# Antibody Fv design review: ribonuclease VapC

The target is the bacterial ribonuclease VapC: MKILDSDHCIAILRGRLDLQMQVGATEDLAVTSVSVAELMHGANRSQRPADNLARLDVLLAALVILPFDEATARRFGVLKAALEKSGSPLHDMDLQIASIALENNAPLVTHNRRHFSRIENLTREDWLAE

The starting Fv is: VH: EVQLVESGGGLVQPGGSLRLSCAASGFDFSLYNMNWVRQAPGKGLEWVSWINLFGDLTYYADSVKGRFTISRDNAKNSLSLQMNSLRDEDTAVYYCARQTLLIRSYGMDVWGQGTTVTVSS VL: DIQMTQSPSSVSASVGDRVTITCRASQGIKSWLAWYQQKPGKAPKFLIYAASRLQSGVPSRFSGSGSGTDFTLTISSLQPEDFATYYCLQLYKRPSTFGGGTKVEIK

Predicted starting complex, target first:
């Protein structure tokens, strides 16, 4: 199972990313509820909200949606405190996404490599590079 | 029900132009990527062009690049193929085909009946 | 471009026969292969996706197998309505490319 960040979800919707080159036809793909909130916000603010929400619904129906639950919230607290002590704070939404990925032992697929590089034991992939 | 109908085929001289249309009905056209696929007489299938659901990203087979232009109008549920500088080897039945967006049932699942283009002196 | 080599180009078989059609990709395509059936004067019909998964409404006598570069379509017991030309299609990398086709003739 691999977790898509919102940038990858948008690339898939626009046909700019060929999933076929990155995953097998039977591999599960996931998205965090935090990223869903970002995608929903973007779609509702867009020039054609009804159209973009319909397209987003097609994508989300094919993904496992991973919640920010108590276990991930506890990991978030640990991670945030550790990054503050090391002088490397991150935006709360990124930490929530990372906490979900760590709790699920799943790679985070994101083009935002710099933000997530400071998080130890987080496996990252970037399918939008190049 | 779910239907694609091509039109605009005909007889044209080499170097000429022709515009094919594909009318979609029975489904939400704006949720699908679209293809043109052709078949020369007695020959196999050849992919021609692809367009994403927004209409802002396109791909072409090398044999038609620079001569053919795919476009779509989601408000009119229509797909188009503008064919310029036509050659004898462009003679074929042209099909439009919708492509499922995601992994489940990934492929060209609904095809039109085809429209015939004949390029002849 | 990824070239798809399909064999045989044609086959003659009797009702009830097992028919095997092969398709080979010029490079690895994982399982991103589809199979299509085309009857004379008709548009292609979608049979199999992801190399081995039957499209809804396709009879269970059809099966697909393979991954990587080598793929097979099998008709376990040929029926009169299976007279057609069969095509593989790779959907791994653009441009998507068809195999040359296999014509199945029923005696």
């Amino acid at each position: 199972m691999k977790i898509l960040d919102s940038d990858h979800c948008i690339a898939i919707l626009r046909g700019r990313l060929d999933l076929q080159m990155q995953v097998g036809a039977t591999e599960d793909l996931a998205v965090t509820s935090v990223s869903v909130a970002e995608l929903m916000h973007g779609a509702n603010r867009s020039q054609r909200p009804a159209d973009n929400l319909a397209r987003l619904d097609v994508l989300l129906a094919a993904l496992v949606i991973l919640p920010f639950d108590e276990a991930t919230a506890r990991r978030f607290g640990v991670l945030k405190a550790a990054l503050e002590k090391s002088g490397s704070p991150l935006h709360d939404m990124d930490l929530q996404i990372a906490s979900i990925a760590l709790e699920n032992n799943a790679p985070l697929v994101t083009h935002n490599r710099r933000h997530f590089s400071r998080i130890e034991n987080l496996t990252r992939e970037d399918w939008l590079a190049e | 029900e779910v239907q694609l109908v091509e039109s605009g085929g005909g007889l044209v001289q080499p170097g000429g132009s022709l515009r094919l249309s594909c009318a979609a009905s029975g489904f939400d056209f704006s949720l699908y990527n679209m293809n043109w696929v052709r078949q020369a007489p007695g020959k196999g299938l050849e992919w021609v062009s692809w367009i994403n659901l927004f209409g802002d990203l396109t791909y072409y087979a090398d044999s038609v690049k620079g001569r053919f232009t795919i476009s779509r109008d989601n408000a009119k549920n229509s797909l188009s193929l503008q064919m310029n500088s036509l050659r004898d080897e462009d003679t074929a039945v042209y099909y439009c085909a919708r492509q499922t967006l995601l992994i489940r049932s990934y492929g060209m699942d609904v095809w039109g009946q085809g429209t015939t283009v004949t390029v002849s002196s | 471009d990824i070239q798809m080599t399909q064999s045989p180009s044609s086959v003659s078989a009797s009702v009830g026969d097992r028919v095997t059609i092969t398709c080979r990709a010029s490079q690895g395509i994982k399982s991103w292969l589809a199979w299509y059936q085309q009857k004379p004067g008709k548009a292609p019909k979608f049979l199999i996706y992801a190399a081995s998964r039957l499209q809804s409404g396709v009879p269970s006598r059809f099966s697909g197998s393979g991954s990587g570069t080598d793929f097979t379509l099998t008709i376990s017991s040929l029926q009169p309505e299976d007279f057609a030309t069969y095509y593989c299609l790779q959907l791994y990398k653009r441009p998507s490319t068809f195999g040359g086709g296999t014509k199945v003739e029923i005696k």

All structures here are computed, and the effect of each substitution is inferred from a prediction of the interface, not measured.

## The VL loops and the target's Asp18 and Ala25

Round 1 changes VL arginine 94 to phenylalanine (numbering is sequential along each chain). In the starting design, which is the first parent, this CDR-L3 arginine forms a salt bridge with target Asp18. The predicted effect is negative, and the parent is kept. The variant cannot be placed reliably on the target, but a likely cause is that an uncharged ring cannot replace the charge pair.

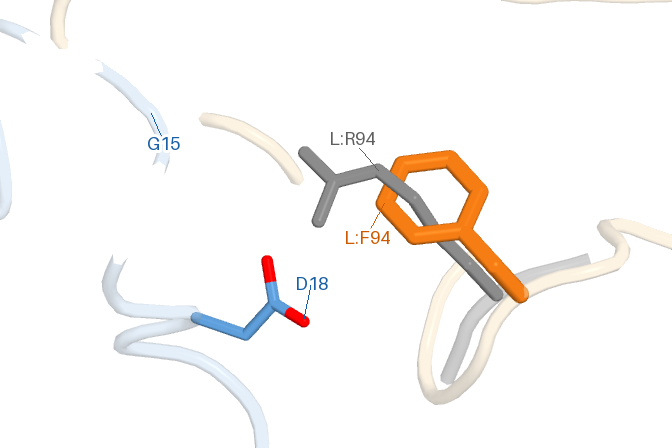
VL arginine 94 to phenylalanine, laid onto the parent's pose, with the old side chain in gray, the new one in orange and target Gly15 and Asp18 in blue. Each close-up shows one of several predicted models, with close polar atoms joined by dashes; the discussion ignores those that don't recur across predictions.

Round 2 changes VL serine 31 to lysine in CDR-L1, where the serine only grazes target Ala25. The variant is expected to be a weaker binder and is dropped. Its pose is uncertain, though a long, positive side chain may fit poorly beside this target loop.

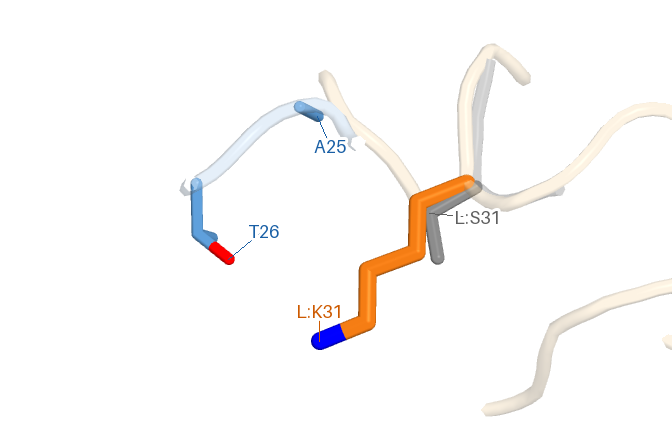
VL serine 31 to lysine, laid onto the parent's pose beside target Ala25 and Thr26.

Round 3 takes VL arginine 94 to tyrosine, again replacing the partner of target Asp18. The predicted effect is negative. No dependable pose emerges; tyrosine's hydroxyl can donate a hydrogen bond, but that probably does not make up for the lost charge.

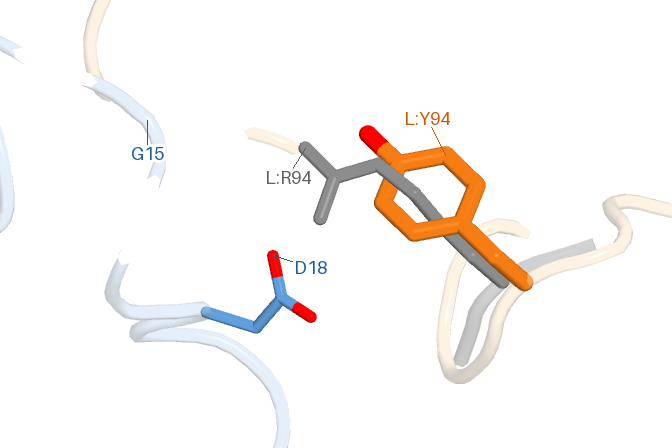
VL arginine 94 to tyrosine, overlaid on the parent's pose with target Gly15 and Asp18.

In round 4, the substitution is VL alanine 50 to serine, at a CDR-L2 position in marginal contact with target Ala25. A weaker binder is expected, so alanine stays. There are no trustworthy contacts to explain this, though a hydroxyl can be costly if it is buried without a partner.

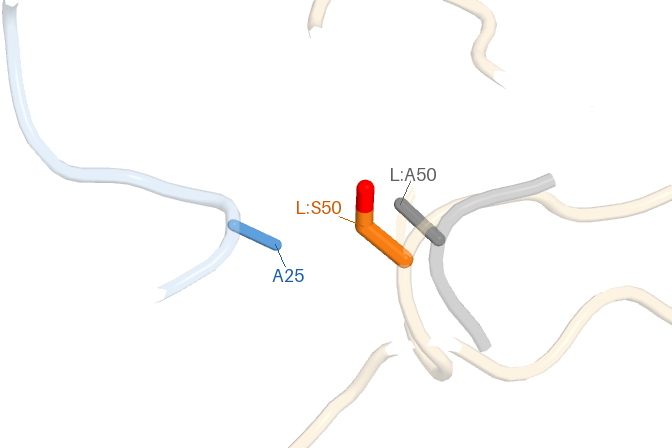
VL alanine 50 to serine, next to target Ala25.

## The VH hydrophobic contacts and the CDR-L3 salt bridge

Round 5 changes VH isoleucine 103 to valine. This CDR-H3 residue rests against target Leu19 and Ala25. The predicted effect is negative, and isoleucine is retained. The binding mode is unresolved, but valine is one carbon smaller and may fill this nonpolar space less well.

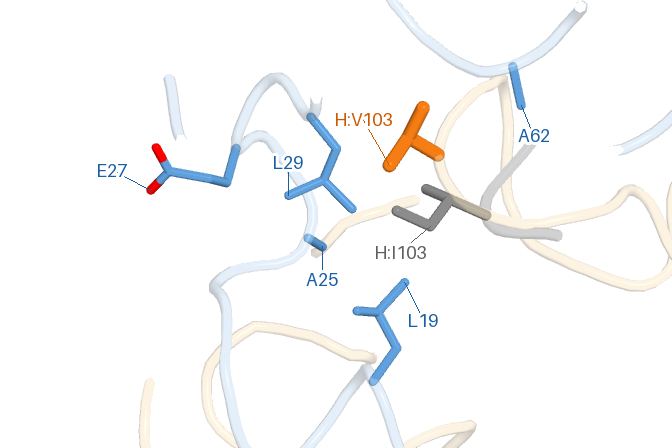
VH isoleucine 103 to valine, with target Leu19, Ala25, Glu27, Leu29 and Ala62.

Round 6 returns to the salt bridge with target Asp18, changing VL arginine 94 to asparagine. This variant is expected to be a weaker binder, and its placement is unclear. Asparagine is polar but short and neutral, which suggests that polarity alone is not enough here.

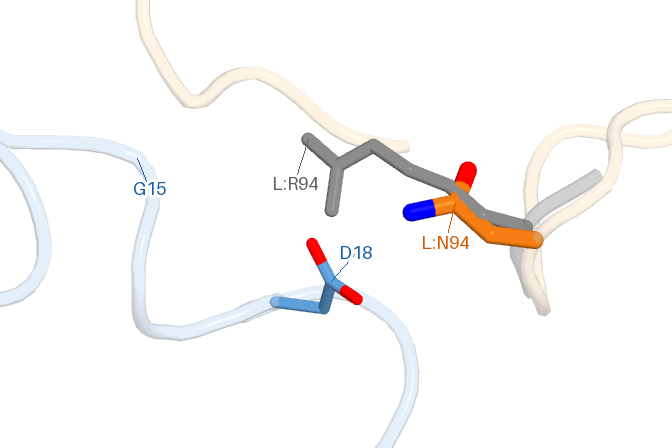
VL arginine 94 to asparagine, laid onto the parent's pose near target Gly15 and Asp18.

Round 7 changes VH leucine 31 to phenylalanine in CDR-H1, where the leucine lies against Ala54 and Arg55 on a target helix. The predicted effect is negative. Without a reliable pose, one can only suggest that the larger, rigid ring is harder to seat on the helix.

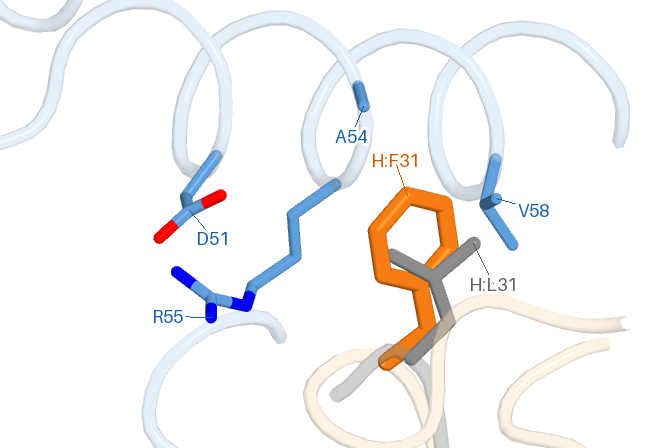
VH leucine 31 to phenylalanine, with target Asp51, Ala54, Arg55 and Val58.

In round 8, VL arginine 94 to alanine puts a methyl group where the parent pairs with target Asp18. The expectation is a weaker binder, so the starting design remains the parent. This pose is also uncertain. Aromatic, polar and small replacements all rank below arginine, pointing to the missing salt bridge as their common cause.

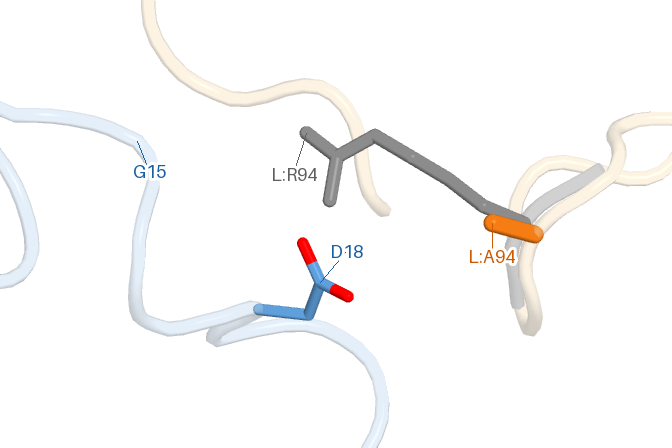
VL arginine 94 to alanine, overlaid on the parent's pose with target Gly15 and Asp18.

Round 9 changes VH leucine 101 to glycine in CDR-H3, where the leucine contacts Val58 on the target helix. The predicted effect is large and positive, and the variant becomes the parent.

The glycine makes no consistent contact of its own, but the Fv shifts on the target. VH Asp56 gains a salt bridge with target Arg55, VH Leu102 reaches target Ala61, and VH Ile103 reaches target Leu59. Removing the side chain, or giving the backbone glycine's extra freedom, plausibly lets the neighboring hydrophobic residues settle more fully against the helix.

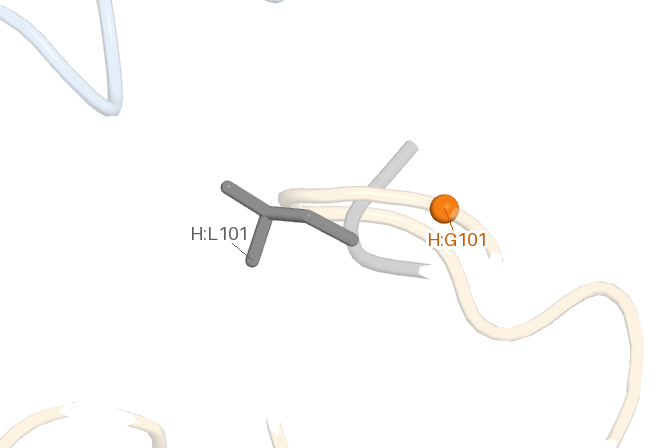
VH leucine 101 to glycine, with the old binder laid onto the new pose and no target residue close enough to draw.

## CDR-L1 position 32 and CDR-H3 position 103

Round 10 changes VL tryptophan 32 to glutamine. In the parent, the tryptophan hydrogen-bonds to the backbone of target Gln20 and Val23 and lies across those residues, Gly24 and Ala25. The variant is expected to be a much weaker binder and is set aside. It has no well-defined pose. Glutamine can donate hydrogen bonds, but probably cannot cover this stretch as the broad indole ring does.

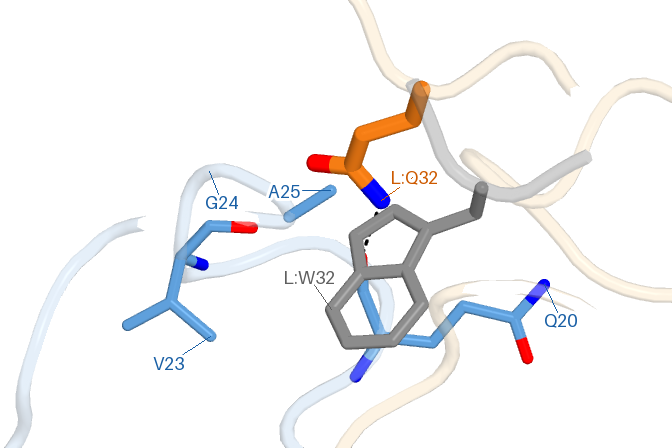
VL tryptophan 32 to glutamine, with target Gln20, Val23, Gly24 and Ala25.

Round 11 takes VL tryptophan 32 to serine, at the same contact with target Gln20 and Val23 through Ala25. The predicted effect is strongly negative. The complex is again poorly defined, and serine presumably has too little reach and surface to stand in for the ring.

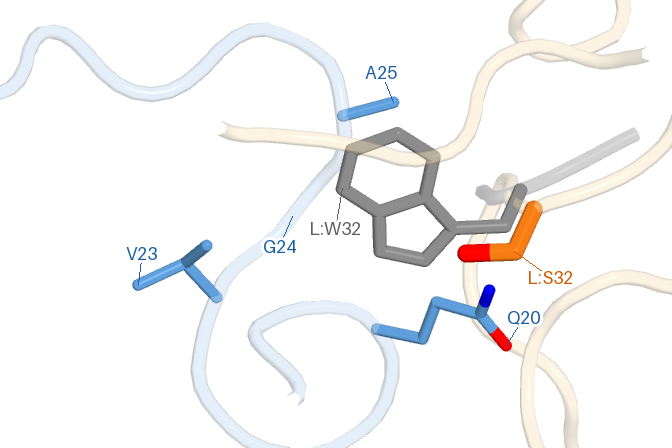
VL tryptophan 32 to serine, beside target Gln20, Val23, Gly24 and Ala25.

Round 12 changes VH isoleucine 103 to tyrosine. In the current parent, the isoleucine sits among target Ile12, Leu19, Leu59 and Ala62. A far weaker binder is expected, and the parent stands. The variant's contacts cannot be read with confidence, but a bulky ring with a polar tip is likely a poor match for this aliphatic pocket.

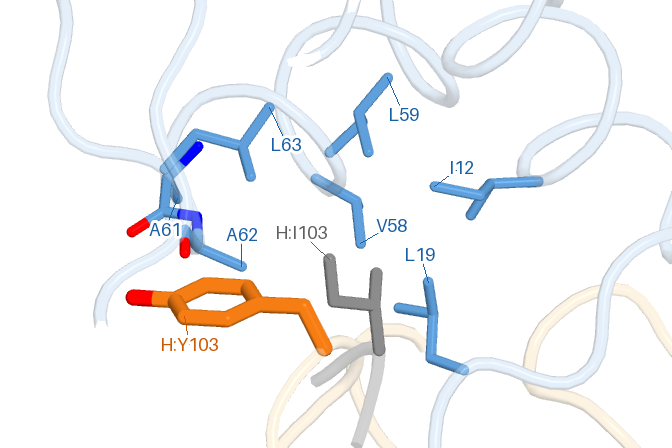
VH isoleucine 103 to tyrosine, laid onto the parent's pose among target residues including Ile12, Leu19, Leu59 and Ala62.

Round 13 changes VL tryptophan 32 to asparagine, replacing the ring that bonds to the backbone of target Gln20 and Val23. The predicted effect is negative by a wide margin, so tryptophan stays.

The asparagine touches only target Ala25 and hydrogen-bonds to its backbone. VH Phe54, Leu102 and Ile103 gain contacts with target Leu13, Val58 and Leu63, respectively, while VH Leu53 leaves target Val58 and VH Leu102 leaves target Ala61 and Ala62. Together with glutamine and serine, this suggests that the position needs tryptophan's combination of a wide surface and a hydrogen-bond donor.

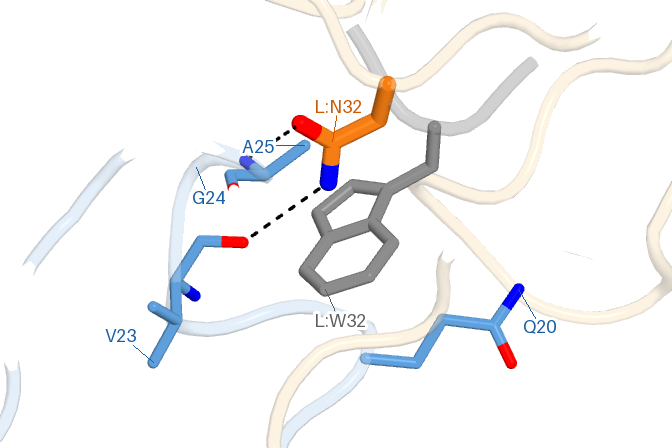
VL tryptophan 32 to asparagine, with target Gln20, Val23, Gly24 and Ala25.

## CDR-L1 position 31 and the CDR-H3 loop

Round 14 changes VL serine 31 to aspartate, where the serine makes only glancing contact with target Ala25. This variant is expected to be a stronger binder and becomes the parent. The aspartate lies against target Gly24 and Ala25 and hydrogen-bonds to the backbone of Ala25, while VL Trp32 gives up its packing against target Val23. The closer hold on the target loop probably outweighs that loss. A short acidic side chain seems to suit this position better than lysine, although lysine was tried in a different parent.

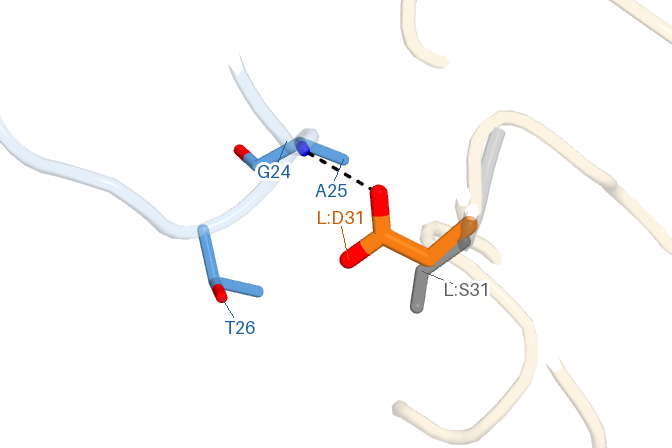
VL serine 31 to aspartate, with target Gly24, Ala25 and Thr26.

Round 15 changes VH isoleucine 103 to glutamate, within the pocket of target Ile12, Leu19, Leu59 and Ala62. The predicted effect is strongly negative, and the substitution is discarded. The glutamate holds no stable contact with the target, likely because burying a charge among nonpolar side chains is costly. With valine and tyrosine also ranking lower, both shape and hydrophobicity appear to matter.

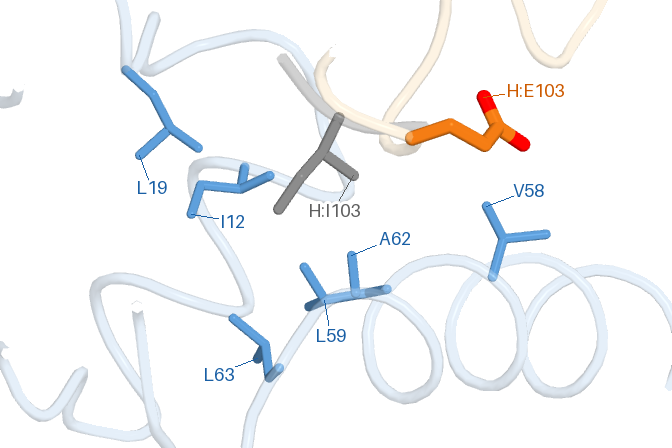
VH isoleucine 103 to glutamate, with target Ile12, Leu19, Val58, Leu59, Ala62 and Leu63.

In round 16, VH serine 105 to asparagine alters a CDR-H3 residue that just brushes target Gln20. The predicted effect is positive, and the variant is carried forward as the parent. Asparagine touches target Gln20 just as lightly, but the backbone of VL Leu91 regains a hydrogen bond to that residue, one also present in the starting design. The direct contacts do not explain the gain, which may come from a small adjustment of the neighboring loops.

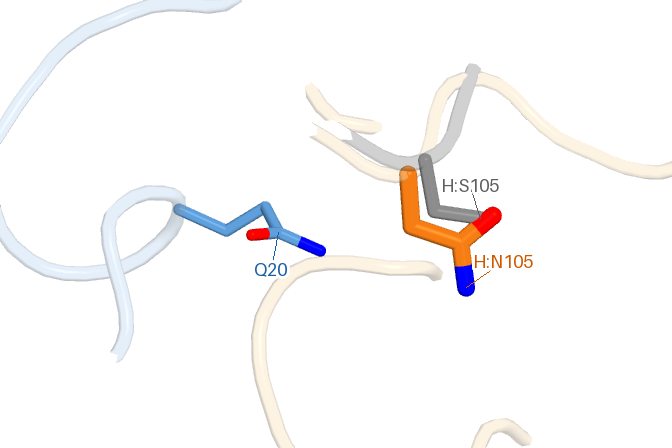
VH serine 105 to asparagine, next to target Gln20.

Round 17 changes VL aspartate 31 to glycine, where the aspartate contacts target Gly24 and Ala25 and bonds to the latter's backbone. A weaker binder is expected, so aspartate is kept.

The glycine scarcely reaches target Ala25. VH Arg104 gains a hydrogen bond to the backbone of target Ala25, and VL Lys30 gains bonds to the backbone of target Met21 and Ala25. However, VH Leu102 loses target Ala61 and Ala62, and VH Arg104 loses target Leu19. The aspartate may therefore help hold the Fv in a position that preserves CDR-H3 packing.

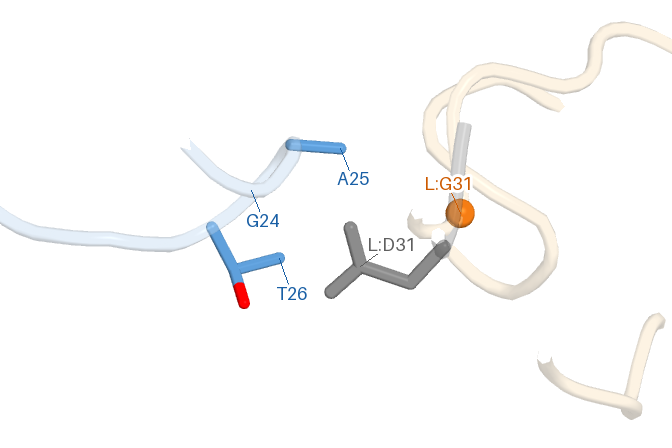
VL aspartate 31 to glycine, with target Gly24, Ala25 and Thr26.

## The whole interface

The top-ranked design comes from round 16 and combines VH leucine 101 to glycine, VL serine 31 to aspartate and VH serine 105 to asparagine. It is expected to be a much stronger binder than the starting Fv, and its interface is predicted with confidence.

Its sequence is: VH: EVQLVESGGGLVQPGGSLRLSCAASGFDFSLYNMNWVRQAPGKGLEWVSWINLFGDLTYYADSVKGRFTISRDNAKNSLSLQMNSLRDEDTAVYYCARQTGLIRNYGMDVWGQGTTVTVSS VL: DIQMTQSPSSVSASVGDRVTITCRASQGIKDWLAWYQQKPGKAPKFLIYAASRLQSGVPSRFSGSGSGTDFTLTISSLQPEDFATYYCLQLYKRPSTFGGGTKVEIK

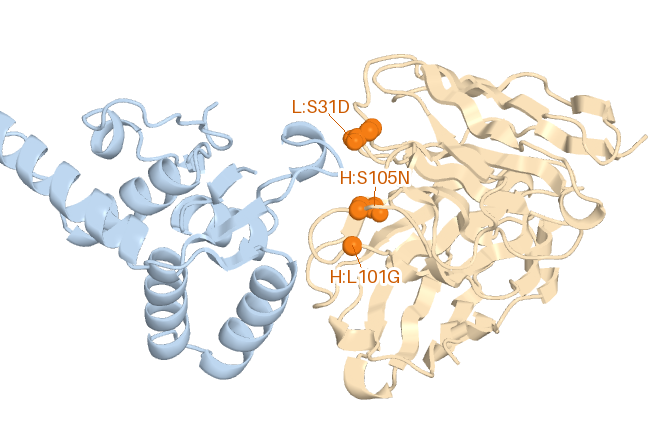
The final complex, with the target in pale blue, the binder in pale orange and the side chains that differ from the start as orange spheres.

On the target's helices, the predictions favor aliphatic side chains from CDR-H3. VH Ile103 fills the pocket of target Ile12, Leu19, Leu59 and Ala62, and VH Leu102 covers target Ala61 and Ala62. Glycine is preferred to leucine at VH 101 and asparagine to serine at VH 105, both apparently for indirect reasons. Nearby, VH Leu53 meets target Val58, VH Phe54 and Asp56 engage target Arg55, and VH Arg104 contacts target Leu19, Leu29 and the Glu27 backbone. Those positions and VH 102 were never varied, so their preferences are untested.

Along the target's stretch from Asp18 to Ala25, the predictions favor VL side chains that combine packing with hydrogen bonds to the backbone, namely tryptophan at VL 32 and aspartate at VL 31. They also favor arginine at VL 94, opposite target Asp18.

They weigh most heavily against smaller polar residues at VL 32 and against tyrosine or glutamate at VH 103. They also disfavor valine at VH 103, neutral residues at VL 94, lysine or glycine at VL 31, serine at VL 50 and phenylalanine at VH 31.